# Reading a minibinder's interface with Rv0504c

The target is Rv0504c, a UPF0336 protein from Actinomycetota. The site considered here spans helices, strands and loops, and it mixes hydrophobic side chains with charged ones.

Target sequence: MTVPEEAQTLIGKHYRAPDHFLVGREKIREFAVAVKDDHPTHYSEPDAAAAGYPALVAPLTFLAIAGRRVQLEIFTKFNIPINIARVFHRDQKFRFHRPILANDKLYFDTYLDSVIESHGTVLAEIRSEVTDAEGKPVVTSVVTMLGEAAHHEADADATVAAIASI

Starting minibinder, 83 residues: ERLLDVRIPESRDLDRLGPGPTTHIIVGDYLIVFFRIPNPDDPDEPLLRVVAVDMRTFRILDEVEAPLSELAGRVVRFRVPAN

The predicted pose of the binder on its target:
């Protein structure tokens, strides 16, 4: 298990997104249709109310939309030594403290918990603590990302140019 | 259209139960959503449905459904827009 030298200064880094994500009721419905989740609480306020919720309930994977801006920003904010053109999600885990509801304002605090390099490959573990407008926990998300190490002796400018040419 | 290769998680990472999707991954501009659903013909052989969604439009681009044991840990190809 090896932690790259640059990454040692990055572990524990924290990024608070400057804006919140407002959960729209129509966005919940659009997402539920897109992922073929037909549970009535995503579509019907009466059914959500019968289940004990004051608004439409977002599907469990809704954070894929709500957290997308932060996810795109993370690579530059943390300066992770990974080739962003060849990075992908290896794993995604959620711990819900409560469901995401329509009209929630979601605030994201994101942490770089781990960076491991092995055989020119970087594995990064990134945790988002998502809270509501009152600061109460809503969901903890852990993403594991895998990609080629950026310091793998490739010229960064040449690598970017080669990727852009495809 | 082009083909997008997606490595399906191992069975142990798809064991979450719930009324909706069990998990997802993001590959580029695509959301890959995993559903673990009961198999009405064999309760010991759950089905895995994998749906590829365009994150810009929320349209379903492609999907597969097969026994979990046949998909877990394998690479599955999805048709996605070429641009």
């Amino acid at each position: 298990m090896t932690v790259p030298e640059e990454a040692q200064t990055l572990i524990g880094k924290h990024y608070r997104a400057p804006d919140h994500f407002l959960v729209g009721r129509e966005k919940i419905r659009e997402f539920a249709v897109a992922v073929k989740d037909d549970h009535p609480t995503h579509y019907s306020e009466p059914d959500a109310a019968a289940a004990g919720y004051p608004a439409l309930v977002a599907p469990l994977t809704f954070l894929a939309i709500a957290g997308r801006r932060v996810q795109l920003e993370i690579f530059t904010k943390f300066n992770i030594p990974i080739n962003i053109a060849r990075v992908f999600h290896r794993d995604q885990k959620f711990r819900f403290h409560r469901p995401i509801l329509a009209n929630d304002k979601l605030y994201f605090d994101t942490y770089l918990d781990s960076v491991i390099e092995s055989h020119g490959t970087v594995l990064a573990e990134i945790r988002s603590e998502v809270t509501d407008a009152e600061g109460k926990p809503v969901v903890t998300s852990v993403v594991t990302m895998l990609g080629e190490a950026a310091h793998h002796e490739a010229d960064a400018d040449a690598t970017v140019a080669a990727i852009a040419s495809i | 259209e082009r083909l997008l290769d997606v490595r399906i998680p191992e069975s142990r990472d798809l064991d979450r139960l719930g009324p909706g999707p069990t998990t997802h991954i993001i590959v580029g501009d695509y959301l890959i959503v995993f559903f673990r659903i009961p198999n009405p013909d064999d309760p010991d052989e759950p089905l895995l449905r994998v749906v590829a969604v365009d994150m810009r439009t929320f349209r379903i681009l492609d999907e597969v459904e097969a026994p979990l044991s046949e998909l877990a840990g394998r690479v599955v190809r999805f048709r996605v827009p070429a641009n």

All structures and binding outcomes here are computed, not measured. Each variant is made from the running best and compared with it, and mutations always refer to the binder.

## The binder's sheet and its loops

Would G28P/M55F likely compromise the binder's hold on the target?

Prediction: yes, it likely would. Proline stiffens one loop position, and phenylalanine adds a rigid ring at another. Neither the start nor this variant can be placed reliably on the target, so contacts cannot explain the decline.

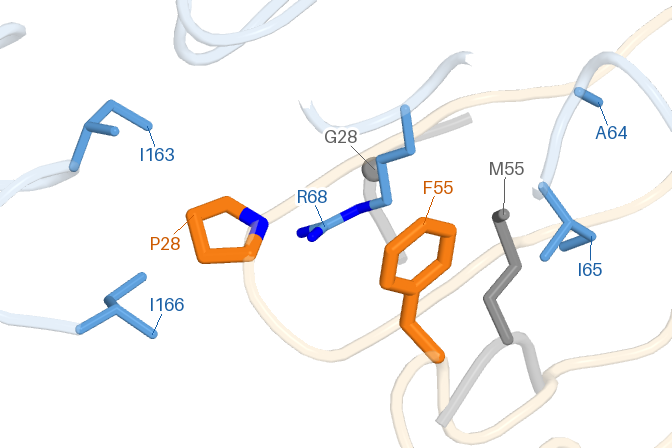
M55F and G28P near target A64, I65 and R68, with old side chains in gray, new ones in orange and target residues in blue. Dashes in these pictures mark polar contacts in a single prediction; the discussion ignores those that don't recur across predictions.

If R16P/L31Y/F58V were built, would it beat the running best?

Prediction: probably not; it would fall short. Its placement is again uncertain. Proline may disturb helix 1, but that cannot be separated from the larger side chain on strand 3 or the smaller one on strand 5.

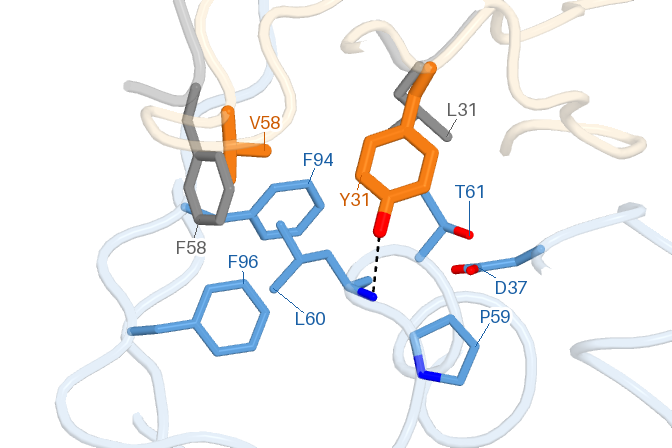
F58V and L31Y with target D37, L60, T61 and F94, the old binder laid onto the new pose.

Does P21G/F35R improve recognition of the target?

Prediction: no, recognition is about the same. In its loop, G21 makes no lasting contact, while R35 on strand 3 lies against target D37 and forms a salt bridge. Arginine complements that acid as phenylalanine cannot, yet the start remains the running best.

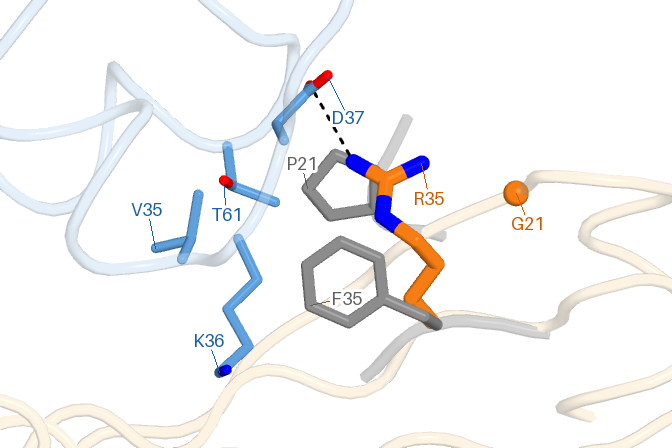
F35R and P21G with target V35, K36, D37 and T61.

Is P19N/F35Y a gain or a loss for binding?

Prediction: seemingly a loss. Asparagine frees a loop from proline's constraint, and tyrosine keeps position 35 aromatic and uncharged. With no dependable pose, the cause stays open.

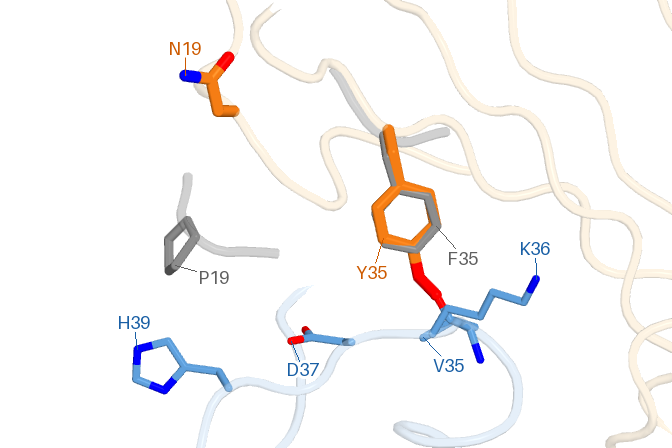
F35Y and P19N with target V35, K36, D37 and H39.

If we introduce H24T/L31V/V51A/F58E, should we expect improvement?

Prediction: no, expect a decline. Side chains shrink across strands 2 to 5, and position 58 becomes acidic. Losing hydrophobic surface may hurt, though the complex is too uncertain to confirm it.

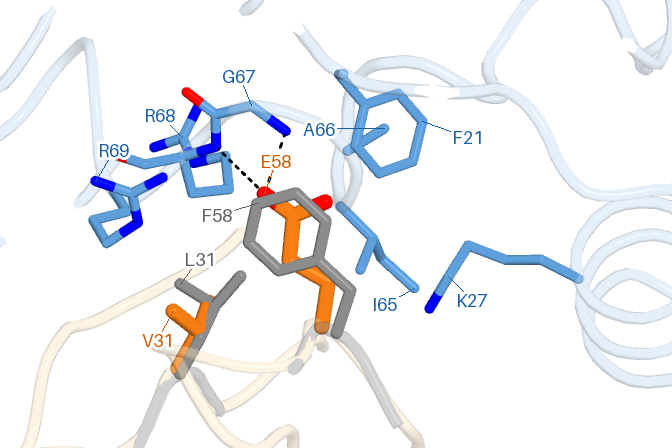
F58E and L31V with target K27, I65 and R68, the old binder laid onto the new pose.

How does I25E/D29L/L31Q/F35M alter recognition?

Prediction: recognition worsens. Hydrophobic strand positions 25 and 31 turn polar, a loop loses its acid, and methionine replaces the ring at 35. There are no trustworthy contacts to tell us which matters.

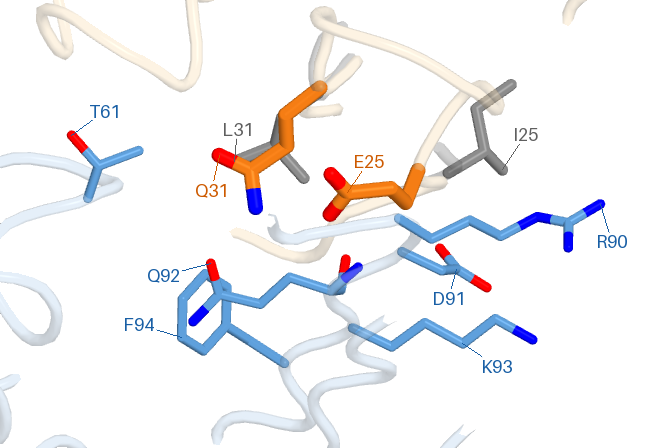
I25E and L31Q with target T61 and R90 through F94, the old binder laid onto the new pose.

Would P19R/M55L likely loosen the binder's hold?

Prediction: yes, probably. One loop gains a positive charge, and another trades flexible methionine for branched leucine. The binding geometry remains unresolved and offers no explanation.

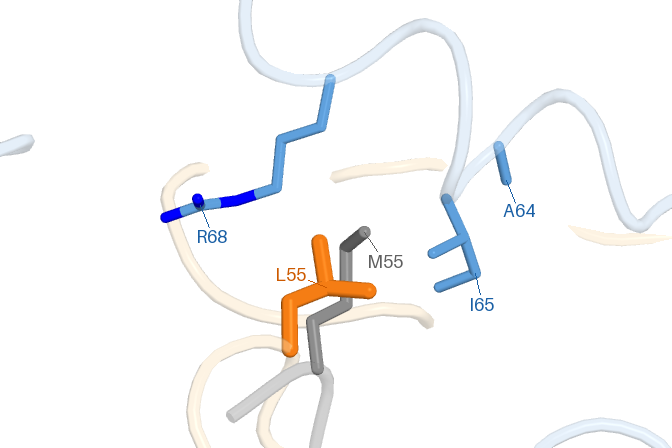
M55L with target A64, I65 and R68.

Would F35R/F58M/I60T outdo the running best, which is still the starting design?

Prediction: most likely yes, by a wide margin. The binder now takes a well-defined position. Its R35 forms a salt bridge with target D37 and hydrogen-bonds to the backbone of target K36. On strand 5, M58 nestles among target E30, F31, A34 and I65, where a flexible hydrophobic chain plausibly fits well. Nearby, T60 rests against target K36 and hydrogen-bonds to the backbone of target A34, which an isoleucine side chain cannot do.

F35R brings no gain when paired with P21G, so the strand 5 mutations probably contribute, although none is isolated. All three are carried forward.

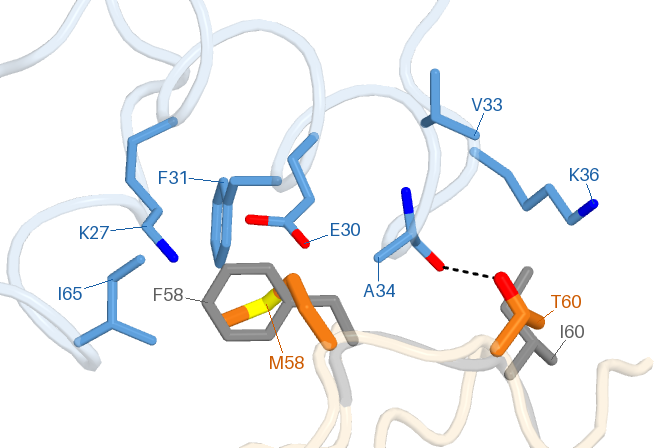
F58M and I60T with target E30, F31, A34, K36 and I65.

## Across the target's helices and strands

Does H24S/E63R confer better recognition?

Prediction: no, recognition worsens. On strand 2, H24 lies against target T61, A64, Q92 and F94 and hydrogen-bonds to that glutamine. Serine has only a backbone hydrogen bond to target Q92, suggesting that the ring fills useful space. On strand 5, R63 still touches target K36 but brings a like charge to it.

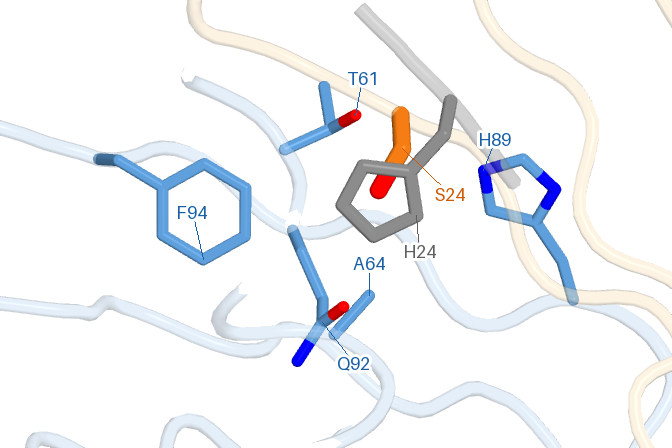
H24S with target T61, A64, Q92 and F94.

Would you call T23L/R35K/M58F a gain or a loss?

Prediction: seemingly a large loss. Lysine keeps the charge at 35 but only grazes target D37, without arginine's salt bridge or hydrogen bond. F58 reaches target K27 and gives up target A34, while L23 loses threonine's faint contacts with target T61 and Q92. Binder L31 also leaves target A64. Similar charge or hydrophobicity appears insufficient without the matching shape.

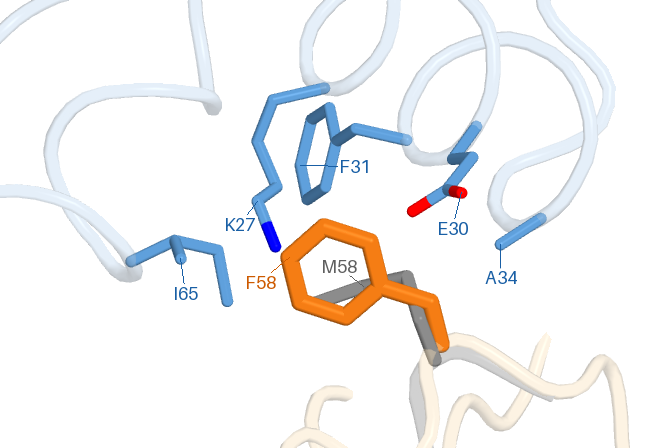
M58F with target K27, E30, F31, A34 and I65.

Should we expect D29E/L31F/R49I/M55I to improve the binder?

Prediction: no, expect a decline. The ring at 31 adds contacts with target V35 and I65, but I49 on strand 4 loses arginine's hydrogen bond to the backbone of target K36. Target R68 loses its salt bridge to binder D29, its packing with M55 and its hydrogen bond to the G28 backbone. The added packing apparently fails to repay these losses.

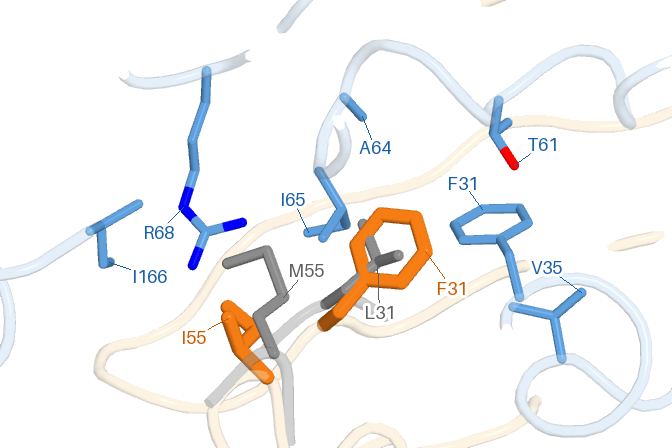
L31F and M55I with target F31, V35, A64, I65 and R68.

## Binder strand 2 and the surface around target K36

How does P21G/I25L change the way the binder recognises the target?

Prediction: recognition improves. Where I25 only brushes target H89, L25 settles against target H89 and R90. Leucine branches farther from the backbone, which may help it meet this strand. Position 21 makes no steady contact either way, though an indirect effect is possible. Both mutations join the running best.

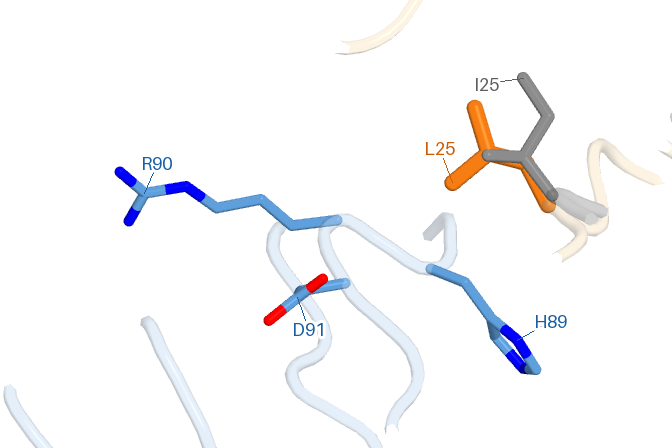
I25L with target H89, R90 and D91.

Would V33L/T60D likely compromise the hold?

Prediction: yes, severely. In the running best, V33 on strand 3 touches target V35, and T60 hydrogen-bonds to the backbone of target A34. The variant has no reliable placement. Leucine may crowd the interface, and charged aspartate cannot donate a hydrogen bond as threonine does, so either could be responsible.

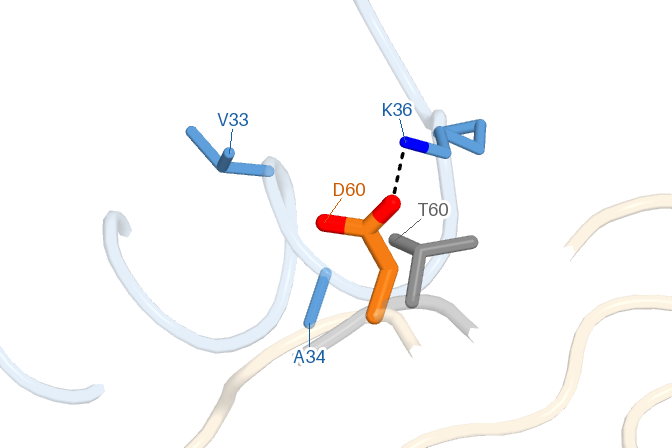
T60D with target V33, A34 and K36.

Assuming T22S/I26M/D29E/R56L were built, would it beat the running best?

Prediction: most likely, yes. Position 26 exchanges packing against target H89 for a backbone hydrogen bond to it. S22 keeps target L60 but releases target T61, and E29 drops aspartate's marginal contacts with target R68 and I166. Loop position 56 stays unengaged, while binder H24 loses its hydrogen bond to target Q92. These contacts do not readily explain the gain. All four mutations are kept.

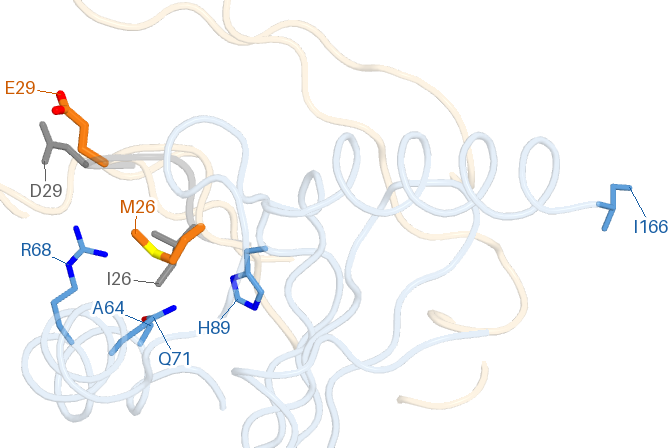
I26M and D29E with target R68, H89 and I166.

Does S22N/L25M/V33L/E63A improve recognition?

Prediction: no, it worsens sharply. N22 leaves target L60, and M25 merely skims target H89, whereas leucine rests on both H89 and D91. L33 shifts from target V35 to T61, and A63 forfeits the salt bridge to target K36. Contacts also rearrange around binder H24, M26, G28, L31 and R35, with both gains and losses, suggesting that the whole sheet sits differently.

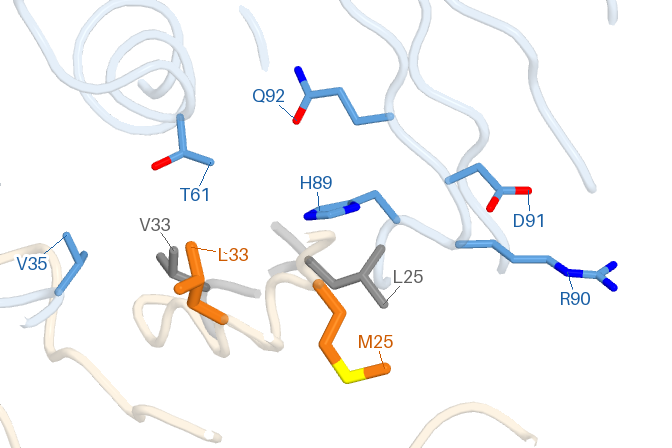
L25M and V33L with target V35, T61, H89 and D91.

In your view, is M26I/R35S a gain or a loss?

Prediction: seemingly a loss. I26 lies against target H89 and pairs with its backbone, and binder H24 regains its bond to target Q92. Short, neutral S35, however, loses arginine's links to target K36 and D37. Binder M55 also leaves target I65, and M58 leaves target A34. The missing arginine is a plausible cause, though M26I may share the blame.

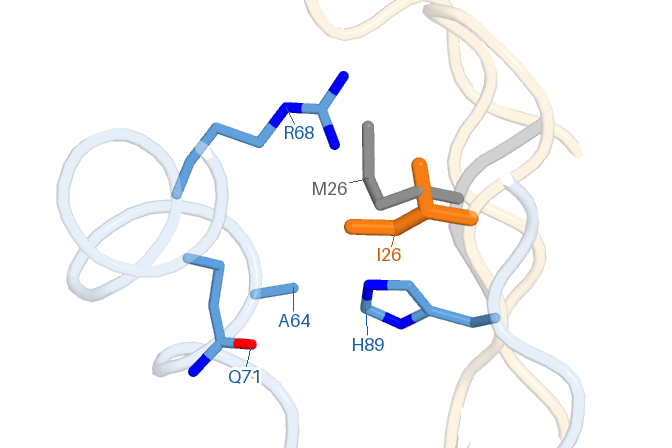
M26I with target A64, R68, Q71 and H89.

If we introduce H24P/M26I/E29D/L48F, should the binder improve?

Prediction: no, expect a steep decline. P24 gains a backbone bond to target Q92 but loses target A64, and the backbone bond at 26 moves from target H89 to R90. D29 forms a salt bridge with target R68, while position 48 remains out of contact. Binder T23 loses its bond to target Q92, and R35 its salt bridge to target D37. Proline may distort strand 2 and shift the binder.

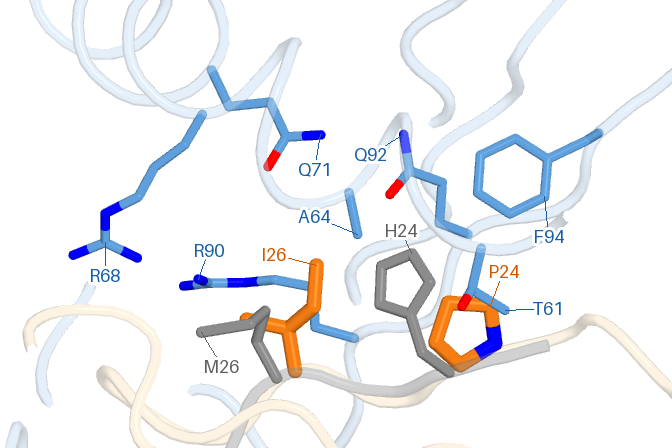
H24P and M26I with target T61, A64, R90, Q92 and F94.

How does G20K/G28Q/V51R/E63D affect recognition?

Prediction: it becomes far worse. The binder no longer has a credible pose. Arginine may be too large and polar for the place V51 occupies against target V35 and K36, and aspartate may be too short to keep E63's salt bridge to that lysine. The loop glycines, which lightly touch target L60 and R68, may also leave little room for side chains.

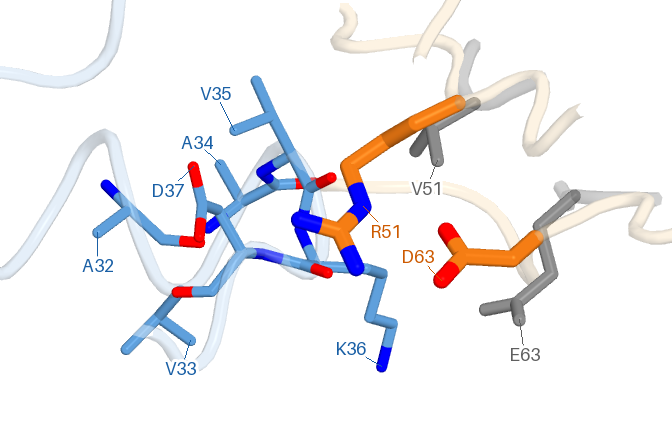
V51R and E63D with target V35, K36 and D37, the variant laid onto the earlier design's pose.

## The whole interface

The overall best is P21G/T22S/I25L/I26M/D29E/F35R/R56L/F58M/I60T, which has a confidently modelled interface and is predicted to bind far better than the start.

Final sequence: ERLLDVRIPESRDLDRLGPGGSTHLMVGEYLIVFRRIPNPDDPDEPLLRVVAVDMLTMRTLDEVEAPLSELAGRVVRFRVPAN

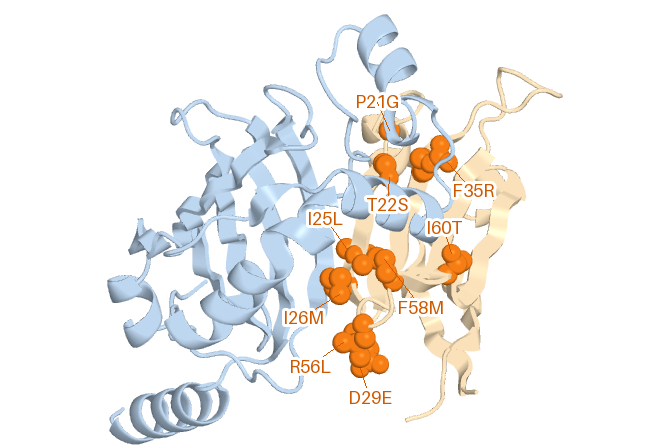
The final complex, with the target in pale blue, the binder in pale orange and side chains that differ from the start as orange spheres.

What does this target want from a binder? Around target K36 and D37, the predictions favor specific polar partners: arginine at binder position 35 for the acid, glutamate at 63 for the lysine, and R49 and T60 to hydrogen-bond with the target backbone.

Over the target's helices, they favor moderately sized hydrophobic side chains. Binder L31, V33, V51, V53, M55 and M58 together cover target F31, A34, V35, A64 and I65. Along the target's strand, they favor binder H24 against target Q92 and F94 and binder L25 against target H89 and D91, flanked by hydrogen bonds from T23 and M26.

The predictions argue against lysine or serine at 35, serine or proline at 24, bulkier residues at 33 and 51, phenylalanine at 58, aspartate at 60, and replacing E63. Each of these comes with other mutations, so each warning is an inference. A salt bridge to target R68 appears dispensable, a reminder that a contact is only worth what it adds to the fit of the whole interface.